Nanobody design against CutA

The target is the divalent-cation tolerance protein CutA from Crateriforma.

Target sequence: MNNSVAAMVQVVTTVETSEQSEQLAGQLLDARLAACIQVDGPIRSHYVWKETRQSANEYRLVIKTRSELTESLVRRLSEIHPYETPEILVTPVIWAAKDYLAWVREQTDGA

Starting nanobody, numbered sequentially along the chain: QVQLVETGGGLVQAGGSLRLSCATSGFISSRGYKGWYRQAPGKERELVASINKNGFPLYADSVKGRFTISRDNAKNTISLEMNSLKPDDTAVYYCNIKEDYKGRDNNWGQGTQVTVSS

Folding the sequences together gives this model.
């Protein structure tokens, strides 16, 4: 067992509209950079901008892919993302069921 | 205060074309998110097309292949070329420029009417 090497990652980002989330998901799946993209929304985000508290509805994408594709995925996502400074967070998956991981690798083969 | 002025709307028959343009009376960042929205009577305002700081466009499914967004970074203007227009495209079209890190510090134009007759 090797706890220091993740076989897959989850990547989280957010966008303003459901339609944007569908477009990003389509682009990434078409490129085979991800096996599955789950979209939540609306979610409520709170932040400060120009010293004023802001809040807004957003849609969150949770992207599942194999670890070897992390750089390519982040680069593409950064290229096409509608935000100026997008939230793009990569979290290693410390465990995945064997058949699920095999499926993830199959869906991203040829990326 | 940045003001945005949409031009290019009008009455056109189905299948026709229009080109919308958004001009500014003040400084706007050449970087940031820029887009076109539309609002038909009795409906919510919806995103039609946007173009990000890297020049990547996004389109609503209802307009893909028919509309093209472009921008001129030197003039801080954006345009929407609309082809193969349908009556369902009838709406007030709004230019939007967003400047906070998530694109929420909004600058909206006054809108331009597009009417597509059958």
């Amino acid at each position: 067992m090797n706890n220091s090497v993740a076989a897959m990652v989850q990547v989280v980002t957010t966008v303003e509209t459901s339609e944007q989330s569908e477009q990003l998901a389509g682009q990434l799946l078409d490129a085979r950079l991800a096996a599955c993209i789950q979209v939540d929304g609306p979610i409520r985000s709170h932040y400060v901008w120009k010293e004023t508290r802001q809040s807004a509805n957003e849609y969150r994408l949770v992207i599942k892919t194999r670890s070897e594709l992390t750089e390519s995925l982040v680069r593409r996502l950064s290229e096409i993302h509608p935000y100026e400074t997008p939230e793009i967070l990569v979290t290693p998956v410390i465990w995945a069921a064997k058949d699920y991981l095999a499926w993830v690798r199959e869906q991203t083969d040829g990326a | 205060q940045v003001q945005l002025v949409e031009t290019g709307g009008g009455l056109v028959q189905a299948g026709g074309s229009l080109r919308l343009s958004c001009a500014t009376s003040g400084f706007i960042s050449s970087r940031g998110y820029k887009g076109w929205y539309r609002q038909a009577p009795g409906k919510e305002r919806e995103l039609v097309a946007s173009i990000n700081k890297n020049g990547f466009p996004l389109y609503a499914d209802s307009v893909k292949g028919r509309f093209t967004i472009s921008r001129d970074n030197a003039k801080n203007t954006i345009s929407l070329e609309m082809n193969s227009l349908k009556p369902d495209d009838t709406a007030v079209y709004y230019c939007n420029i967003k400047e906070d890190y998530k694109g929420r510090d909004n600058n909206w134009g006054q809108g331009t009417q597009v009417t597509v007759s059958s």

All structures and binding effects here are model predictions, and experiments might show something different.

The first candidate swapped N to S at position 54 in the binder's CDR2, where asparagine hydrogen-bonded to the backbone of target S78. Computed binding was weaker, so the starting design remained the reference. No reliable pose emerged, but serine may have been too short to reach the target backbone.

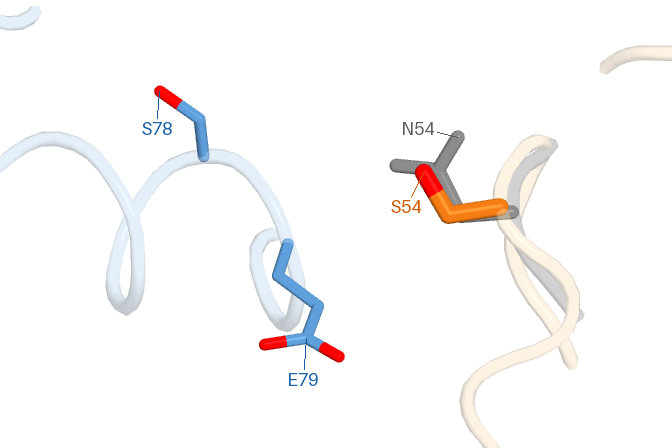
N to S at position 54 near target S78 and E79, with the old side chain gray, the new one orange and target residues blue. Dashes in these pictures mark polar contacts in a single prediction; only those that persist from model to model count as bonds in the text.

Next came R to D at position 104 in CDR3. The arginine lay against target E16, Y47 and A56, formed a salt bridge with E16 and hydrogen-bonded to the N57 backbone. The swap made predicted binding about the same and was not kept. Aspartate only grazed the target, but binder Y33 gained a hydrogen bond to target E16 and binder R31 met target W49, perhaps compensating.

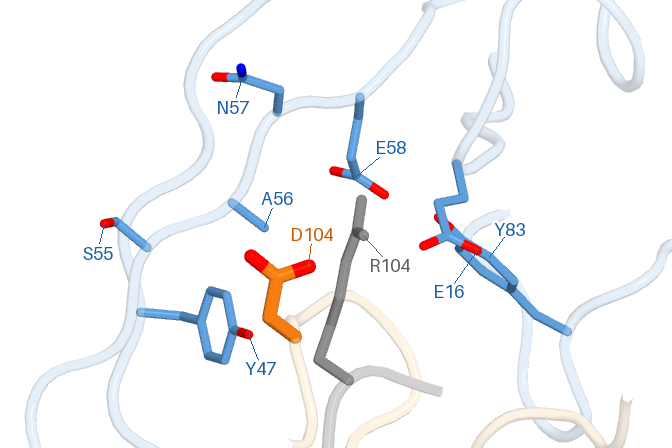
R to D at position 104, with target E16, Y47, A56 and N57.

One candidate paired L to E at position 58 in CDR2 with K to D at position 98 in CDR3. The leucine packed against target Q23, L24 and P82, and the lysine formed a salt bridge with target E16. With these swaps, the binder was expected to bind less avidly, and its placement was uncertain. A charge in a greasy patch and an acid facing E16 were both plausible causes.

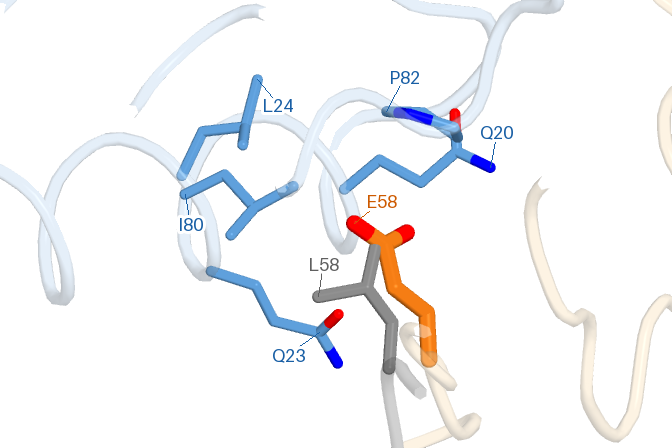
L to E at position 58, with target Q23, L24 and P82.

Another combined R to L at position 31 in CDR1, L to R at position 58 and D to Y at position 100 in CDR3. Binder R31 paired with target E84, L58 occupied the patch around target L24, and D100 touched target Y47 and W49. In predicted binding, this was a large step backward. Without a dependable pose, the lost salt bridge could not be separated from the added charge or bulk.

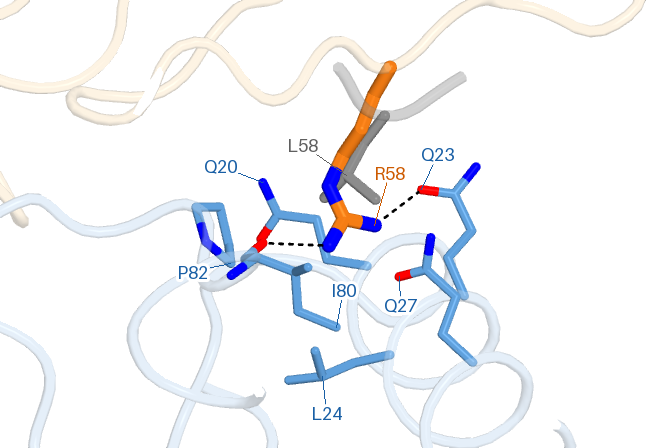
L to R at position 58, with target Q23, L24 and P82.

The swap Y to F at position 101 altered a CDR3 residue that rested on target Y47 and T85 and shared a backbone hydrogen bond with T85. It left the modelled binder about as sticky as before and was not adopted. Phenylalanine kept the Y47 contact but not those with T85, suggesting that neither these nor the hydroxyl mattered much.

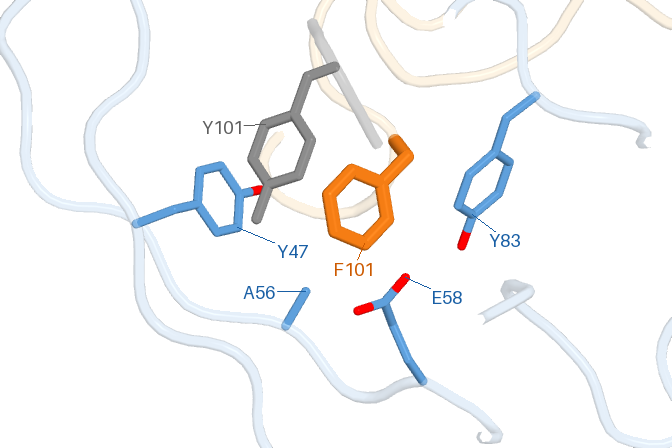
Y to F at position 101 near target Y47, with the old binder laid onto the new pose.

L to P at position 58 came with R to I at position 104, replacing the binder's contacts around target L24 and E16, respectively. Computed binding was much weaker, with no trustworthy pose. Since the arginine had already proved replaceable, proline distorting the binder's strand was a reasonable suspect, though neither swap was tested alone.

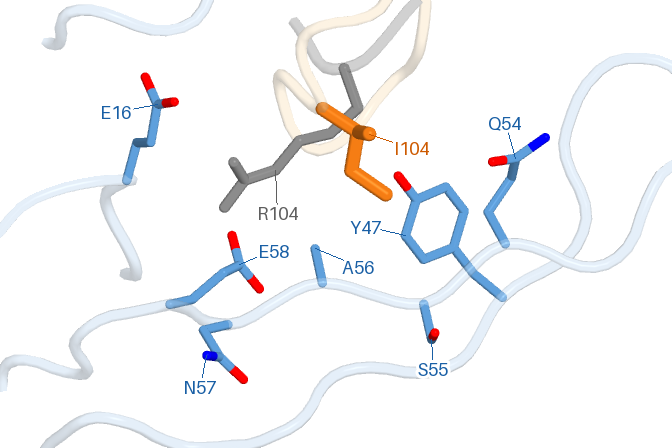
R to I at position 104, with target E16, Y47 and A56.

In CDR2, S to V at position 50 joined N to W at position 52 and F to W at position 56. The serine grazed target Q20, the asparagine hydrogen-bonded to the backbone of target E79 and H81, and the phenylalanine packed against target I80. The swaps made predicted binding far weaker. The complex could not be placed with confidence, possibly because larger side chains crowded a close fit.

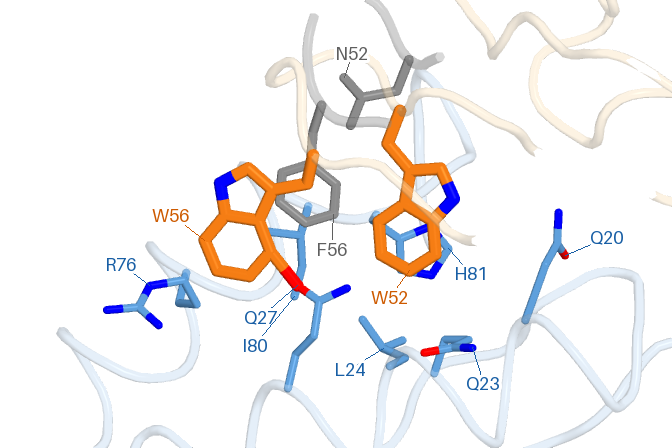
N to W at position 52 and F to W at position 56, with target Q27, I80 and H81.

G to S at position 32 and S to A at position 50 changed binder residues that only brushed target E84 and Q20, respectively. The model suggested less avid binding and gave no firm pose. Such light contacts did not explain the loss.

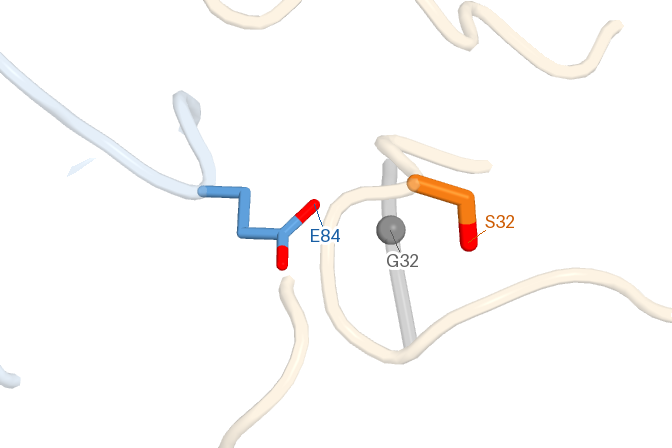
G to S at position 32, with target E84.

Y to F at position 33 in CDR1 was tried with F to S at position 56. The tyrosine hydrogen-bonded to target Q20 and lay against P82, while the phenylalanine covered target I80. Predicted binding fell far behind the reference. No convincing pose was found, but serine would offer I80 little nonpolar surface.

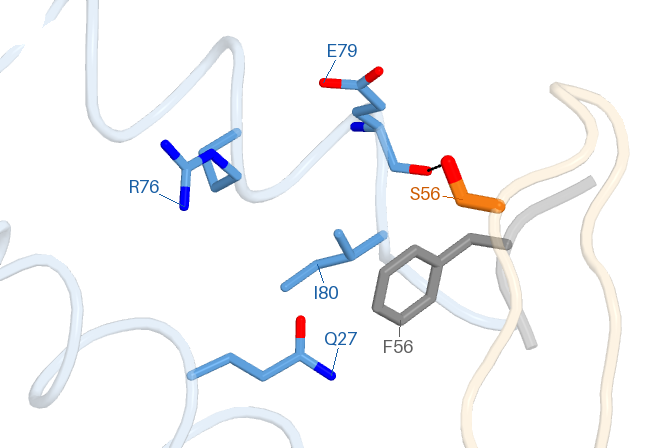
F to S at position 56, with target Q27 and I80.

K to Y at position 53 in CDR2 accompanied L to Q at position 58. The lysine touched target E84 and hydrogen-bonded to its backbone, and the leucine sat by target L24. The pair rendered the modelled binder less sticky, with an unresolved pose. Losing a positive charge near E84 or adding polarity near L24 could each have contributed.

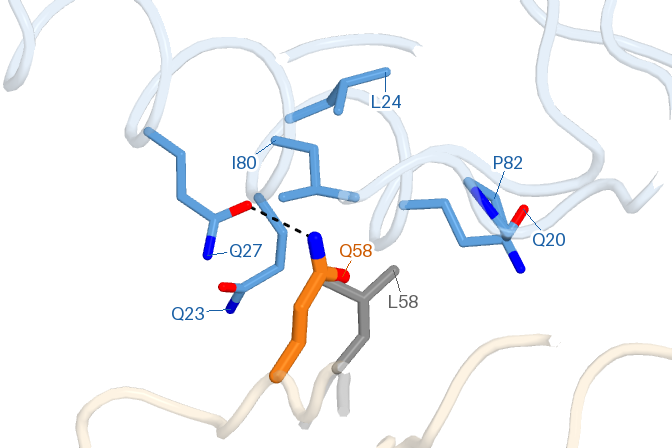
L to Q at position 58, with target Q23, L24 and P82.

L to M at position 58 was tested alone, again replacing the leucine against target Q23, L24 and P82. Computed binding was tighter, and this candidate became the reference. Methionine kept those contacts and reached target Q20, probably because a flexible nonpolar chain fitted the patch better. Hydrogen bonds were lost elsewhere, including that from binder N54 to target S78, so that bond alone could hardly explain the earlier result with serine at position 54.

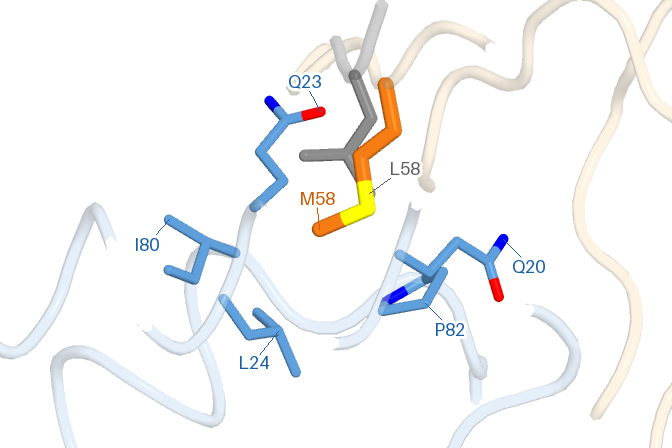
L to M at position 58, with target Q20, Q23, L24 and P82.

On this background came F to S at position 56, P to N at position 57 and Y to I at position 101. Binder F56 touched target Q27 and I80, the P57 backbone hydrogen-bonded to target Q23, and Y101 rested on target Y47. These swaps made predicted binding much weaker. Serine retained only I80 and asparagine had no lasting contact, although isoleucine reached target Y47, W49 and T85. The damage therefore probably lay in CDR2.

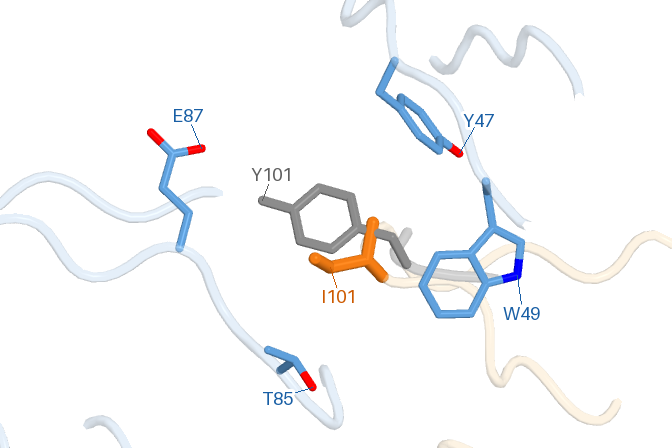
Y to I at position 101, with target Y47, W49 and T85.

A candidate combined G to A at position 32, Y to R at position 33 and K to R at position 102. The glycine skimmed target E84, the tyrosine touched target E16, P82 and Y83, and the CDR3 lysine lay on target Y47 and paired with E58. The binder was expected to bind far less avidly. Binder R33 formed a salt bridge with E16 but left P82, while R102 lost E58. The new bridge apparently could not offset the losses.

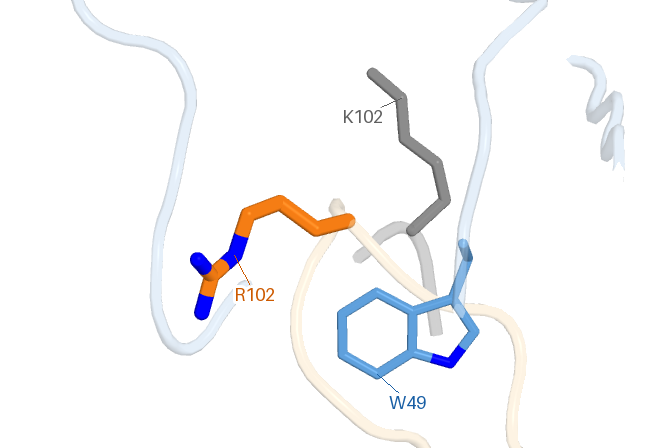
K to R at position 102 with target W49, the old binder laid onto the new pose.

S to N at position 30 changed a CDR1 residue whose backbone hydrogen-bonded to target T85. In predicted binding, it was a step backward. Asparagine only brushed target E84, suggesting that the larger side chain disturbed the loop's close approach.

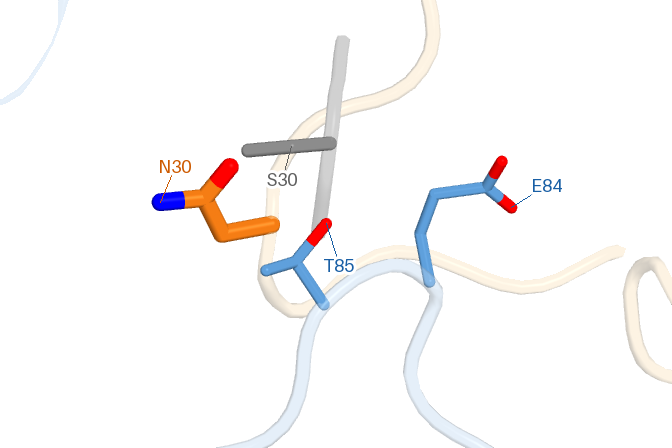
S to N at position 30 near target E84 and T85, with the old binder laid onto the new pose.

D to L at position 100 and K to M at position 102 removed charged binder residues that touched target Y47 and, respectively, W49 and E58. The modelled binder became less sticky. The pose shifted, with leucine against target E16 and A56 and methionine making no steady contact. Nonpolar side chains may have been poor partners for this partly acidic surface.

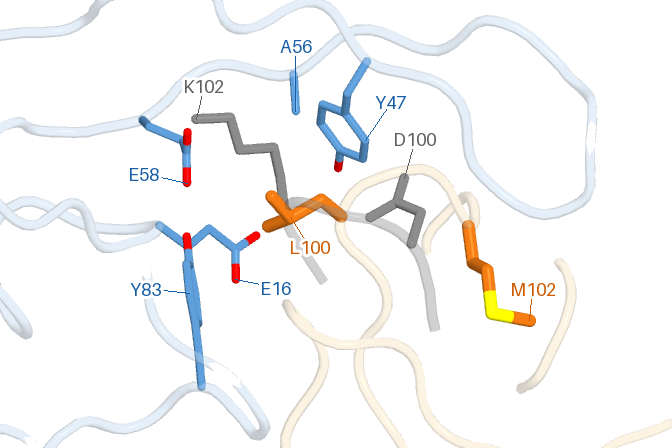
D to L at position 100 and K to M at position 102 near target E16, Y47 and E58, with the old binder laid onto the new pose.

Y to P at position 101 came with G to N at position 103. The tyrosine lay on target Y47, and the glycine had no steady partner. Computed binding was tighter, and both swaps entered the reference. Neither new residue made much contact, and binder K102 left target Y47 and E58 as the pose shifted. CDR1 gained contacts with target E84 and Y47, but so had the previous candidate, leaving the gain unexplained. A stiffer CDR3 was one possibility.

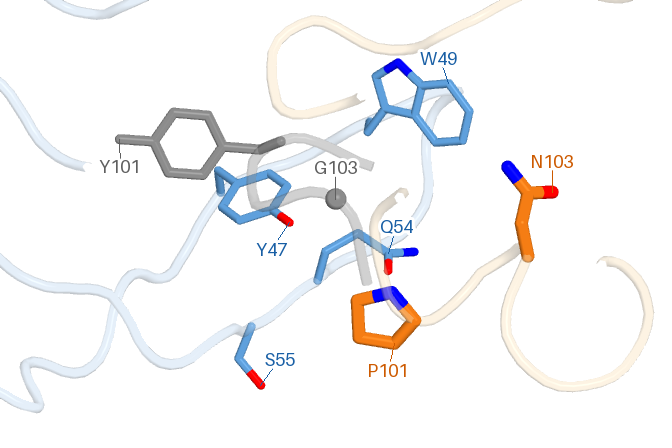
Y to P at position 101 and G to N at position 103 near target Y47 and Q54, with the old binder laid onto the new pose.

D to K at position 100 and P to N at position 101 replaced binder residues that lightly touched target Q54, with the proline also brushing Y47. The swaps made predicted binding weaker. Both new residues still grazed Q54, so contacts explained little, and loop shape or charge may have mattered more.

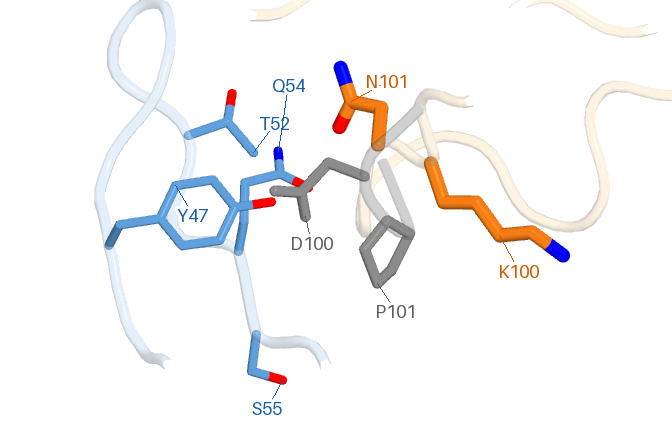
D to K at position 100 and P to N at position 101, with target Y47 and Q54.

Y to L at position 33 joined D to G at position 100 and D to E at position 105. Binder Y33 hydrogen-bonded to target E16 and Q20 and packed against P82, D100 skimmed target Q54, and D105 had no stable partner. The binder was expected to bind more avidly, and all three swaps entered the reference. In a shifted pose, leucine kept P82, glycine brushed target W49, glutamate formed a salt bridge with target K50, and binder R31 paired with target E84. Glutamate's reach and glycine's flexibility may have helped, but no swap was isolated.

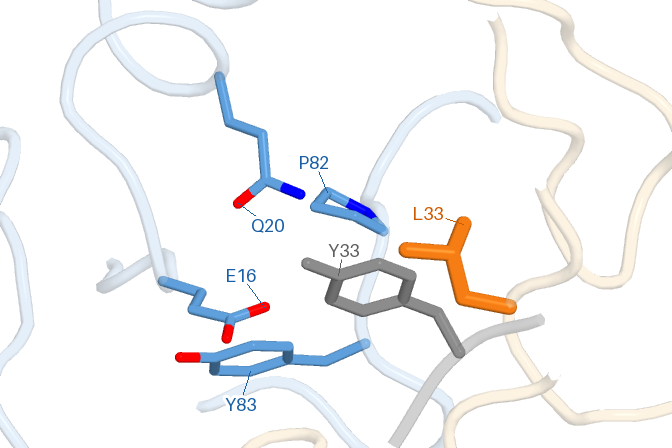
Y to L at position 33, with target E16, Q20 and P82.

N to D at position 54 was combined with K to M at position 98 and K to R at position 102. The asparagine hydrogen-bonded to the backbone of target S78 and E79, while the lysines paired with target E16 and E58, respectively, and K102 also packed against target S45, Y47 and Y83. Predicted binding fell far behind the reference. Aspartate lost the hydrogen bonds, methionine lost the E16 bridge, and arginine kept E58 and Y47 but packed less widely. Binder R31 also lost its bridge to target E84. A more negative binder probably suited this acidic surface poorly.

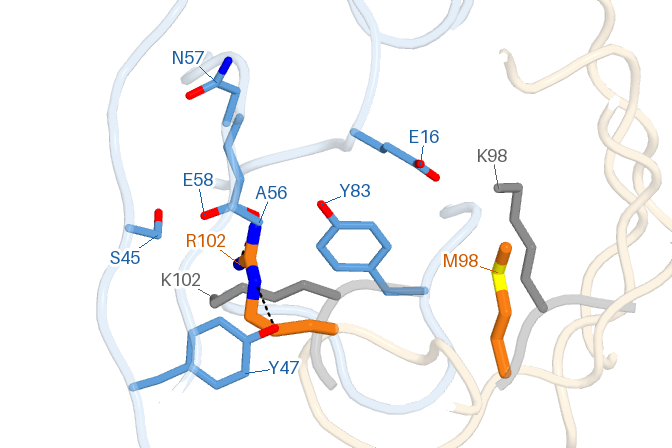
K to R at position 102 and K to M at position 98, with target E16, Y47, E58 and Y83.

The best design carried L33, M58, G100, P101, N103 and E105. It was predicted to bind far better than the start, with a confidently modelled interface.

Final sequence: QVQLVETGGGLVQAGGSLRLSCATSGFISSRGLKGWYRQAPGKERELVASINKNGFPMYADSVKGRFTISRDNAKNTISLEMNSLKPDDTAVYYCNIKEGPKNRENNWGQGTQVTVSS

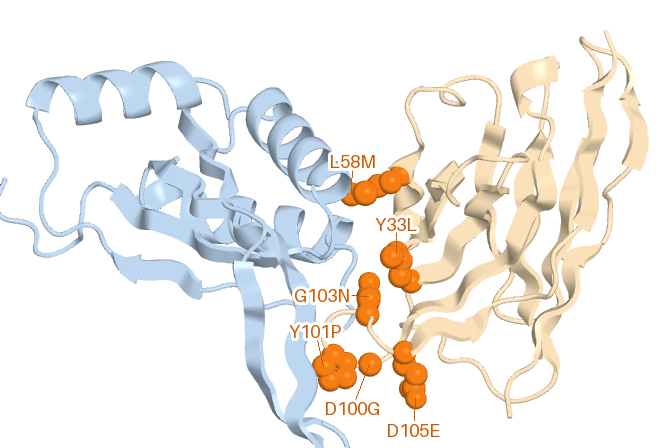
The final complex, with the target pale blue, the binder pale orange and side chains that differ from the start as orange spheres.

The predictions favor a binder that covers the target's nonpolar patch while complementing the charges nearby. Binder M58, the only improvement traced to a single swap, sat against target Q23 and L24, with aromatic F56 on Q27 and I80 and L33 on P82. The amides of binder N52 and N54 bonded to the target backbone from S78 to H81. Positive side chains faced the target's acids: binder R31 and K53 at E84, K98 and the more dispensable R104 at E16, and K102 at E58. Binder E105 met target K50, and P101, next to the small G100, lay against target Y47 and W49.

The predictions disfavor serine at binder position 54 and asparagine at position 30. On weaker evidence from combined swaps, they also argue against charged, polar or proline residues at position 58, serine at position 56, extra bulk at positions 50, 52 and 56, and replacing the lysines at positions 98 and 102.